Biochemist: A tyrosine sits amid a helical site on our target, the cell fate regulator YlbF from Negativicoccus succinicivorans, with nonpolar and charged side chains around it. The binder is an 89-residue minibinder.

Target sequence: MNMYDDAYNLAKSIRESAEMKQLIAAKEKLAQDASAKDLAEEFLALQMEAEYRRMLQKTDGWDGMEKLQSLQVMVQNNSLASEYLHAFMRWQQVAADIQKIVSDAISEGVPDLSRFAPAEGKQ

Starting binder: GEEEFEEALDRLLDVMRDLIRKGRDFRDAEDEIIDLILEMARASGAEEEEDEIVSTLRSGSEIAGDANILFFETIGEVLLKLRERLKAQ

In silico complex, binder last:
């Protein structure tokens, strides 16, 4: 067994995971309801912006926090949007966890010549 | 300066929001995203680091697996460094 075989087996496990299947199923249901789809996508778009603005400490004067709170109420009242967003957030956590496992292992092989940050993680 | 940084940030976030609304991968607009981040680098006084920034962003975009998550994280790390550079001005 070698690293490439293990990587293909991991990819297979990812595709077969309950989290992936739930996300795909929820996305397919969402695609059949334009109103729920628009709501979920608007919530995701604004949540992404909120995350970046919080990280950069650029939230002062931005009205998107109030809009995000309003969208959250609408999401809570829309089962298709709610189900999709829950499945998406679960999937994001799984993907981040797997990514961290792989990147931590790769980082152990970085030479001390590293310019202290090979391609991904100069930090 | 800060005004130019904020204007480029607003435009970057507009691009990224639009990609999410259309269900498209951020890699579809990689060049546009990089150009806006380079505007932010210039606003932060990081012109000498532009080649490294481009290399970092393209590498983050090309990594296999969940490229969207890697691209989000890479963008965030670059933006944090640029914001810190801007504050030091």
């Amino acid at each position: 067994m070698n690293m490439y075989d293990d990587a293909y087996n991991l990819a297979k496990s990812i595709r077969e995971s309950a989290e992936m299947k739930q996300l795909i199923a929820a996305k397919e249901k969402l695609a059949q309801d334009a109103s729920a789809k628009d709501l979920a996508e608007e919530f995701l778009a604004l949540q992404m912006e909120a995350e970046y603005r919080r990280m950069l400490q650029k939230t002062d004067g931005w009205d998107g926090m109030e809009k995000l709170q309003s969208l959250q109420v609408m999401v809570q009242n829309n089962s298709l949007a709610s189900e999709y967003l829950h499945a998406f957030m679960r999937w994001q956590q799984v993907a981040a966890d797997i990514q961290k496992i792989v990147s931590d292992a790769i980082s152990e092989g970085v030479p001390d010549l590293s310019r202290f940050a090979p391609a991904e993680g100069k930090q | 300066g800060e005004e130019e940084f904020e204007e480029a940030l607003d435009r970057l976030l507009d691009v990224m929001r639009d990609l999410i609304r259309k269900g498209r991968d951020f890699r579809d607009a990689e060049d546009e995203i990089i150009d806006l981040i380079l505007e932010m680098a210039r606003a932060s006084g990081a012109e000498e680091e532009e080649d490294e920034i481009v290399s970092t962003l393209r590498s983050g975009s090309e990594i296999a697996g969940d490229a969207n998550i890697l691209f989000f994280e890479t963008i965030g790390e670059v933006l944090l460094k640029l914001r810190e550079r801007l504050k030091a001005q």

How are the swaps in the binder judged?

Structural biologist: All structures and outcomes here come from computation, and none from experiment.

Biochemist: Binder R17, on helix 1, lies against target A45 and E49 and forms a salt bridge with the latter. What does R17K do?

Structural biologist: It is predicted to bind far better and is carried forward. Lysine keeps the same partners and the salt bridge, so the contacts alone don't explain the gain.

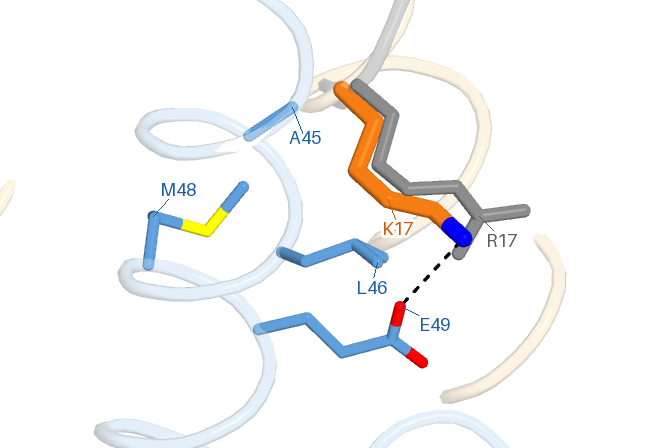
R17K, with the old side chain gray, the new one orange, and target A45, L46, M48 and E49 blue. Each close-up shows one of several predicted models, with close polar atoms joined by dashes; only those that persist from model to model count as bonds in the text.

Biochemist: And L13N? That helix 1 leucine nestles among target E49, Y52 and R53.

Structural biologist: The swap is computed to be strongly unfavorable, and no reliable pose emerges. Asparagine probably puts a polar amide where nonpolar packing is needed.

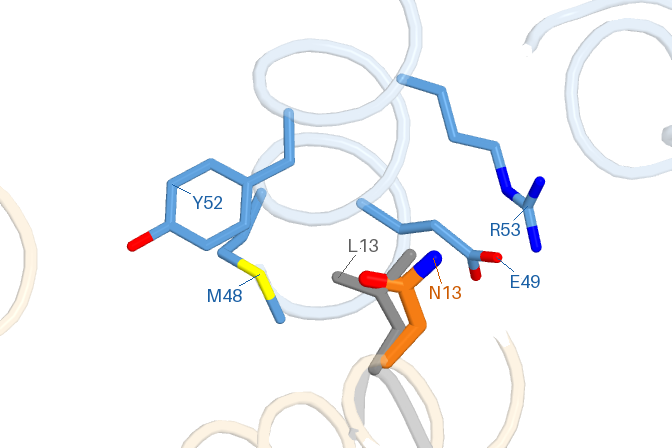
L13N laid onto the earlier pose, beside target M48, E49, Y52 and R53.

Biochemist: In I20V/E77V/E84Q, the isoleucine touches target L44, A45 and M48, while neither glutamate has a lasting contact. How does it fare?

Structural biologist: It is predicted to bind worse than the best design so far. Valine reaches the same residues, perhaps less snugly. The other two positions still make no steady contact, but their effects can't be separated out.

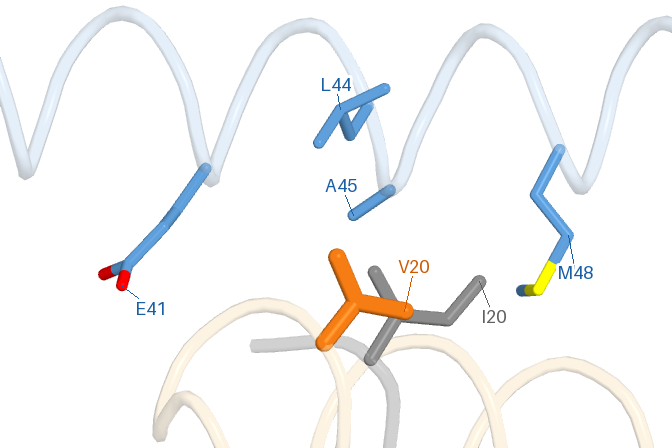
I20V with target E41, L44, A45 and M48.

Biochemist: What about L9V, where the helix 1 leucine rests on target L56 and K58?

Structural biologist: That is computed to be unfavorable. Valine keeps both partners, but target K58 loses binder E2 and F5 and pairs with binder D10. The shorter side chain may let that lysine settle differently.

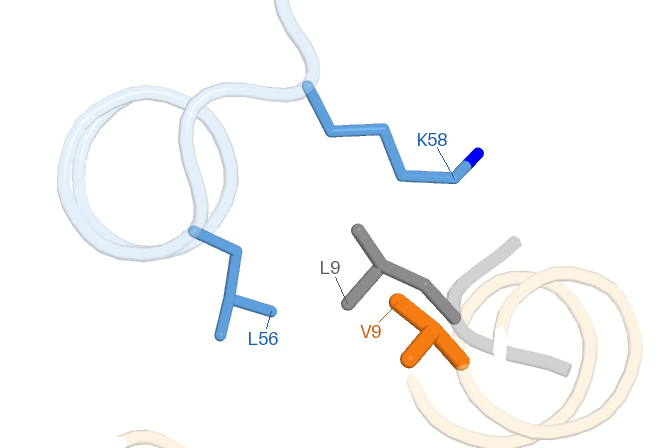
L9V with target L56 and K58.

Biochemist: I20F/E52F/I69T changes the isoleucine on target L44, A45 and M48, a helix 3 glutamate without steady contacts, and an isoleucine grazing target Q92. What happens?

Structural biologist: Predicted binding is about the same, so it isn't kept. Binder F20 retains its partners, T69 skims target Q92, A95 and Q99, and binder F52 reaches target L113, R115 and F116. The added surface brings no net gain.

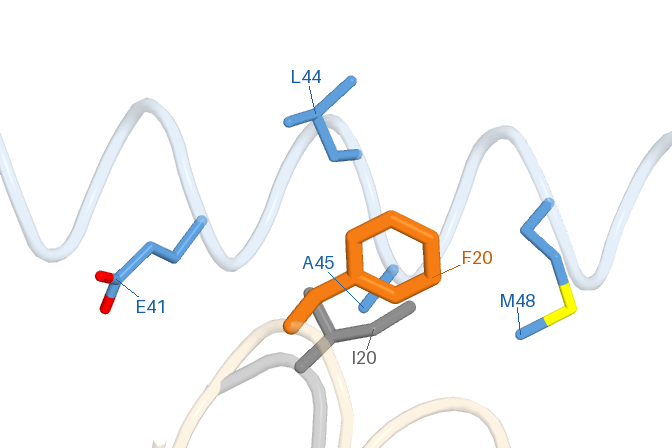
I20F with target E41, L44, A45 and M48.

Biochemist: L13H/E52F/I69Y alters that same glutamate and grazing isoleucine, plus the leucine against target E49, Y52 and R53. The result?

Structural biologist: This design is predicted to bind far worse and has no dependable pose. Given L13N, I suspect the polar histidine, though it isn't isolated here.

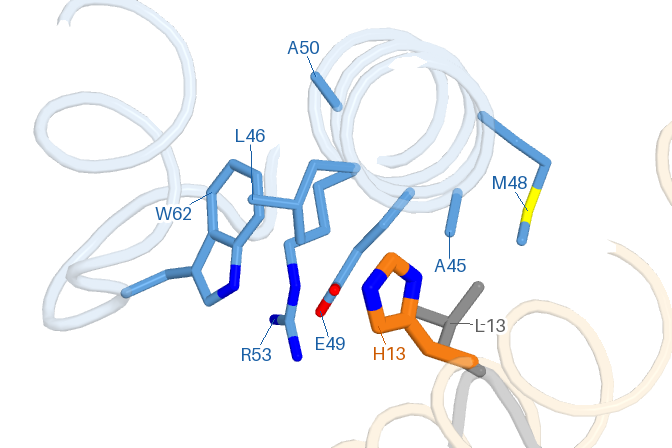
L13H laid onto the earlier pose, near target residues including M48, E49 and R53.

Biochemist: Binder E6 forms a salt bridge with target K58, while binder E49 and E77 have no regular partners. How about E6Y/E49I/E77Y?

Structural biologist: The combination is computed to be unfavorable. Binder Y6 touches target K58 without pairing charges, and binder E2, F5 and L9 lose that lysine too. Disrupting this cluster is a plausible cause.

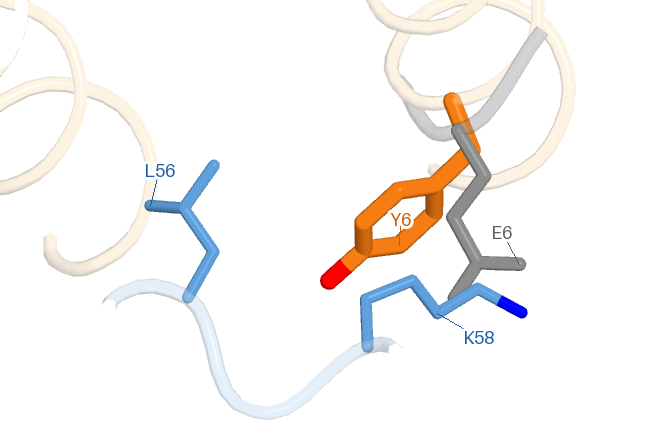
E6Y with target L56 and K58.

Biochemist: And E49L alone, at that binder loop position with no regular partner?

Structural biologist: It is computed to be neutral and isn't retained. Leucine finds no steady contact either.

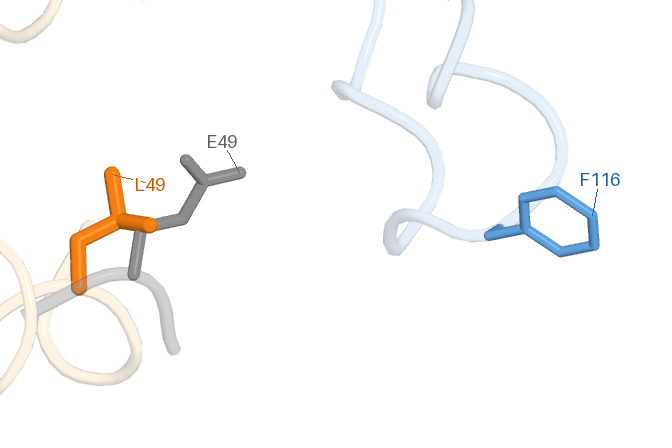
Binder E49L with target F116.

Biochemist: On helix 4, binder I69 grazes target Q92, the backbone of binder F72 hydrogen-bonds to target Y52, and binder R83 touches target L56 and bonds to its backbone. What does I69F/F72Q/R83N do?

Structural biologist: It is predicted to bind better, so these swaps join R17K in the best design so far. Binder F69 lies against target F88, W91, Q92 and A95. Binder Q72 keeps the backbone bond and touches target M48, while binder N83 preserves both interactions with target L56. The new aromatic packing may explain the gain, but no swap is tested alone.

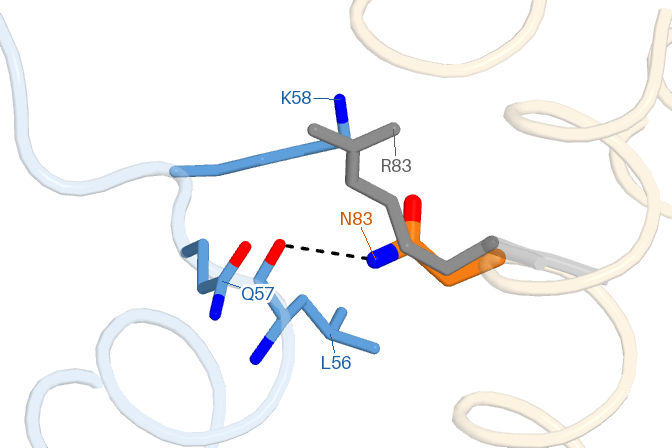
R83N with target L56, Q57 and K58.

Biochemist: G23Q/Q72V/N83D replaces a loop glycine brushing target E41, the glutamine at target M48 and Y52, and the asparagine at target L56. How does it compare?

Structural biologist: It is computed to be highly unfavorable, with no trustworthy pose. Aspartate cannot donate a side-chain hydrogen bond to a backbone carbonyl, valine suits helices poorly, and the loop may need glycine's flexibility. Any of these could contribute.

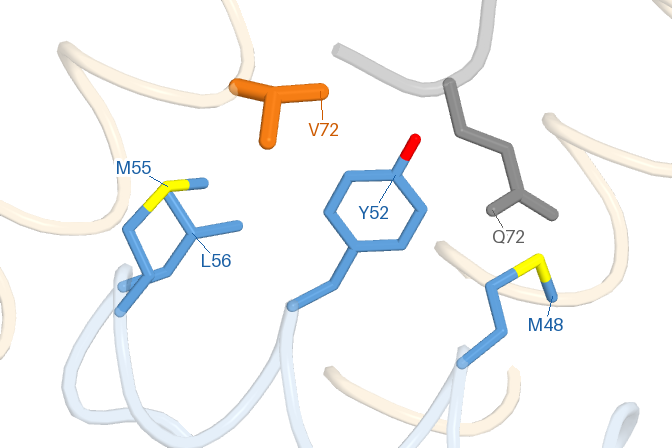
Q72V laid onto the earlier pose, with target M48, Y52, M55 and L56.

Biochemist: What if that glutamine at target M48 and Y52 changes alone, as Q72M?

Structural biologist: Predicted binding hardly moves, and glutamine stays. Methionine keeps the packing and the backbone bond, suggesting that the amide is dispensable.

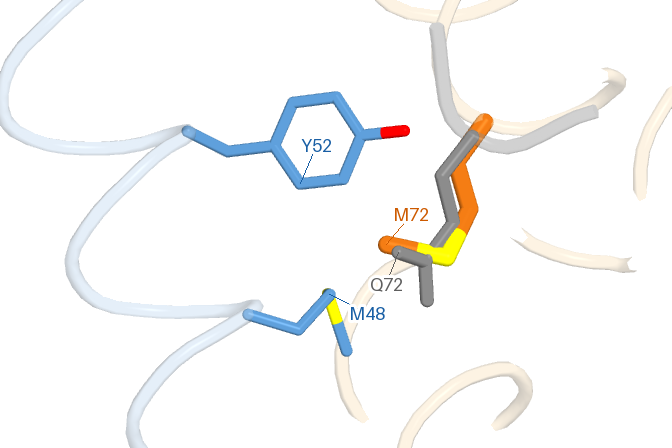
Q72M with target M48 and Y52.

Biochemist: Consider F69Y/L70H/L79F. Binder F69 occupies the patch around target F88 and W91, binder L70 skims target Q99, and binder L79 touches target Y52 and L56.

Structural biologist: That design is predicted to bind worse. The pose shifts, and binder Y69 trades the patch for target A96, while the other two positions keep their partners. The added hydroxyl may fit poorly there.

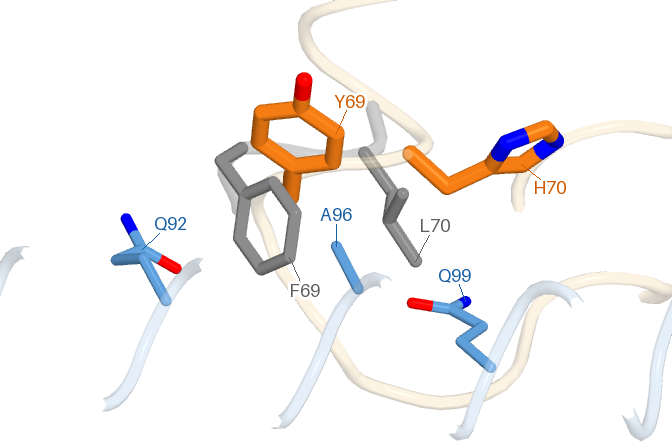
F69Y/L70H, with the old binder laid onto the new pose, beside target Q92, A96 and Q99.

Biochemist: And L79F by itself, replacing the leucine on target Y52 and L56?

Structural biologist: Computed binding is essentially unchanged, so leucine remains. Phenylalanine keeps both partners, although binder N83 loses its hydrogen bond. This points toward F69Y or L70H in the previous loss.

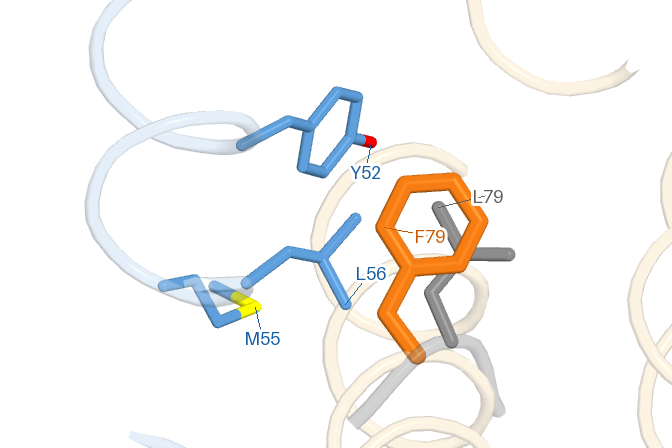
L79F with target Y52, M55 and L56.

Biochemist: In A41I/E49L/E73D, only binder E73 starts with any contact, lightly meeting target A96 and Q99. What is the outcome?

Structural biologist: The set is computed to be neutral and is left behind. None of the new side chains engages the target steadily, so that light contact probably matters little.

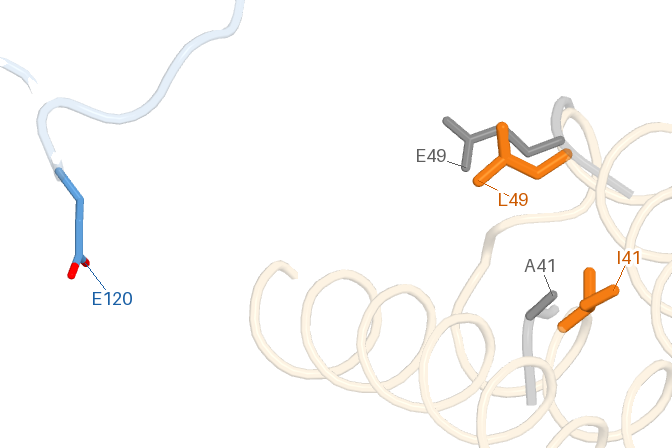
Binder A41I/E49L with target E120.

Biochemist: K17H/L70M/Q72F changes the lysine paired with target E49, the leucine skimming target Q99, and the glutamine at target M48 and Y52. How does it do?

Structural biologist: It is predicted to bind much worse. Binder H17 touches target A45 and hydrogen-bonds to target E42, but the salt bridge to target E49 is gone. That loss is the likeliest cause, since binder M70 stays marginal and F72 keeps the glutamine's contacts.

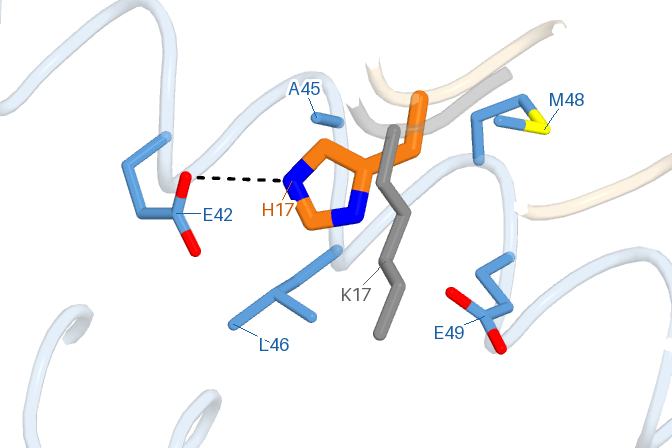
K17H with target E42, A45, L46, M48 and E49.

Biochemist: What about E6D/L13F/M16Q? The glutamate pairs with target K58, the leucine meets target E49, Y52 and R53, and the methionine covers target M48 and Y52.

Structural biologist: Together they are computed to be very unfavorable. The partners persist, but binder Q16 now hydrogen-bonds to target Y52 instead of packing against it, and binder D10 sits near the like-charged target E49. Repulsion, a bulky ring and poorer nonpolar cover could each play a part.

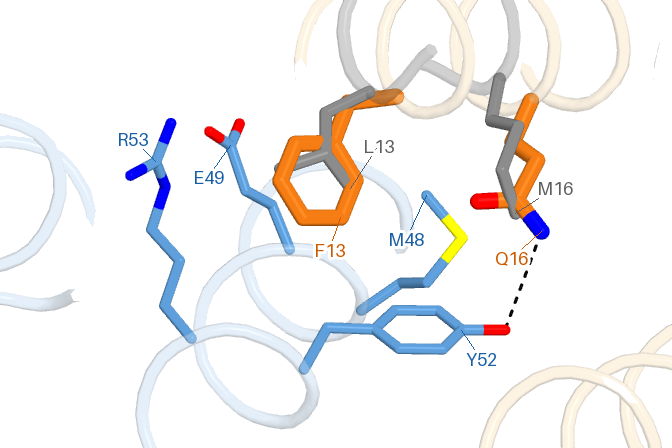
L13F/M16Q with target M48, E49, Y52 and R53.

Biochemist: In R21L/L79S/N83V, the arginine pairs with target E42, the leucine touches target Y52 and L56, and the asparagine bonds to the backbone of target L56. What follows?

Structural biologist: This one is predicted to bind worse. Binder L21 rests on target E41, E42 and A45, and binder S79 and V83 touch only target L56. Losing the salt bridge, the hydrogen bond and some tyrosine packing probably outweighs the contacts gained.

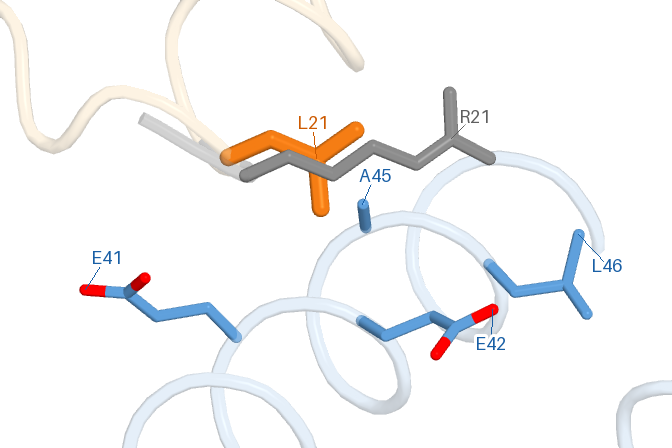
R21L with target E41, E42, A45 and L46.

Biochemist: And N83F alone, replacing that asparagine bonded to target L56?

Structural biologist: It is predicted to bind about equally well and isn't adopted. The ring spreads over target L56, Q57 and K58, perhaps offsetting the hydrogen bonds lost here and between binder K87 and target Q57.

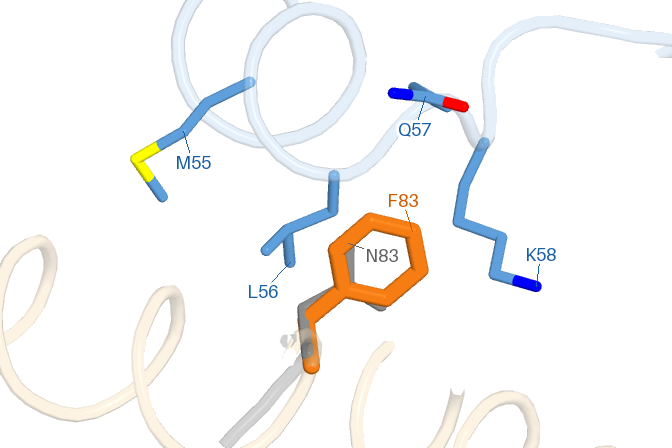
N83F with target M55, L56, Q57 and K58.

Biochemist: Which design is best overall?

Structural biologist: R17K/I69F/F72Q/R83N, which is predicted to bind far better than the start, with a confidently modelled interface.

Its sequence: GEEEFEEALDRLLDVMKDLIRKGRDFRDAEDEIIDLILEMARASGAEEEEDEIVSTLRSGSEIAGDANFLFQETIGEVLLKLNERLKAQ

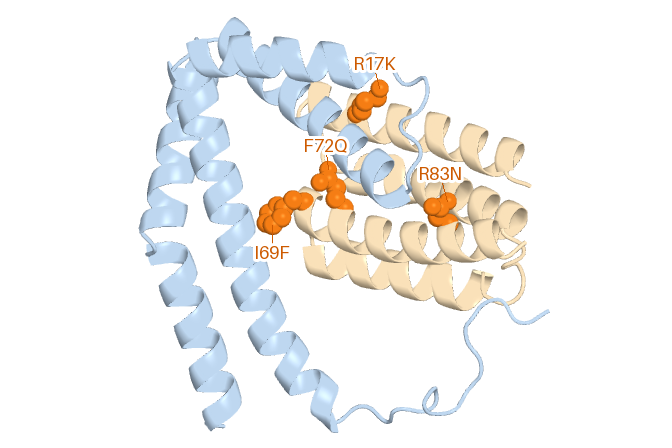
The whole final complex, with the target pale blue, the binder pale orange, and side chains differing from the start as orange spheres.

Biochemist: So what does this target want from a binder?

Structural biologist: The predictions favor nonpolar packing from helices 1 and 4 around target M48, Y52 and L56. Single swaps support leucine at binder positions 9 and 13. Combined swaps suggest methionine at 16, a sizeable nonpolar residue at 20, and phenylalanine at 69 against target F88 and W91. Binder position 79 accepts leucine or phenylalanine.

Around that core, they favor complementary charges, above all binder K17 against target E49, and more tentatively binder E6 against target K58 and binder R21 against target E42. Binder position 72 takes glutamine or methionine, and 83 asparagine or phenylalanine. They argue against putting polar residues in the core, shortening its side chains or removing those salt bridges, and show no benefit from hydrophobic swaps outside the site.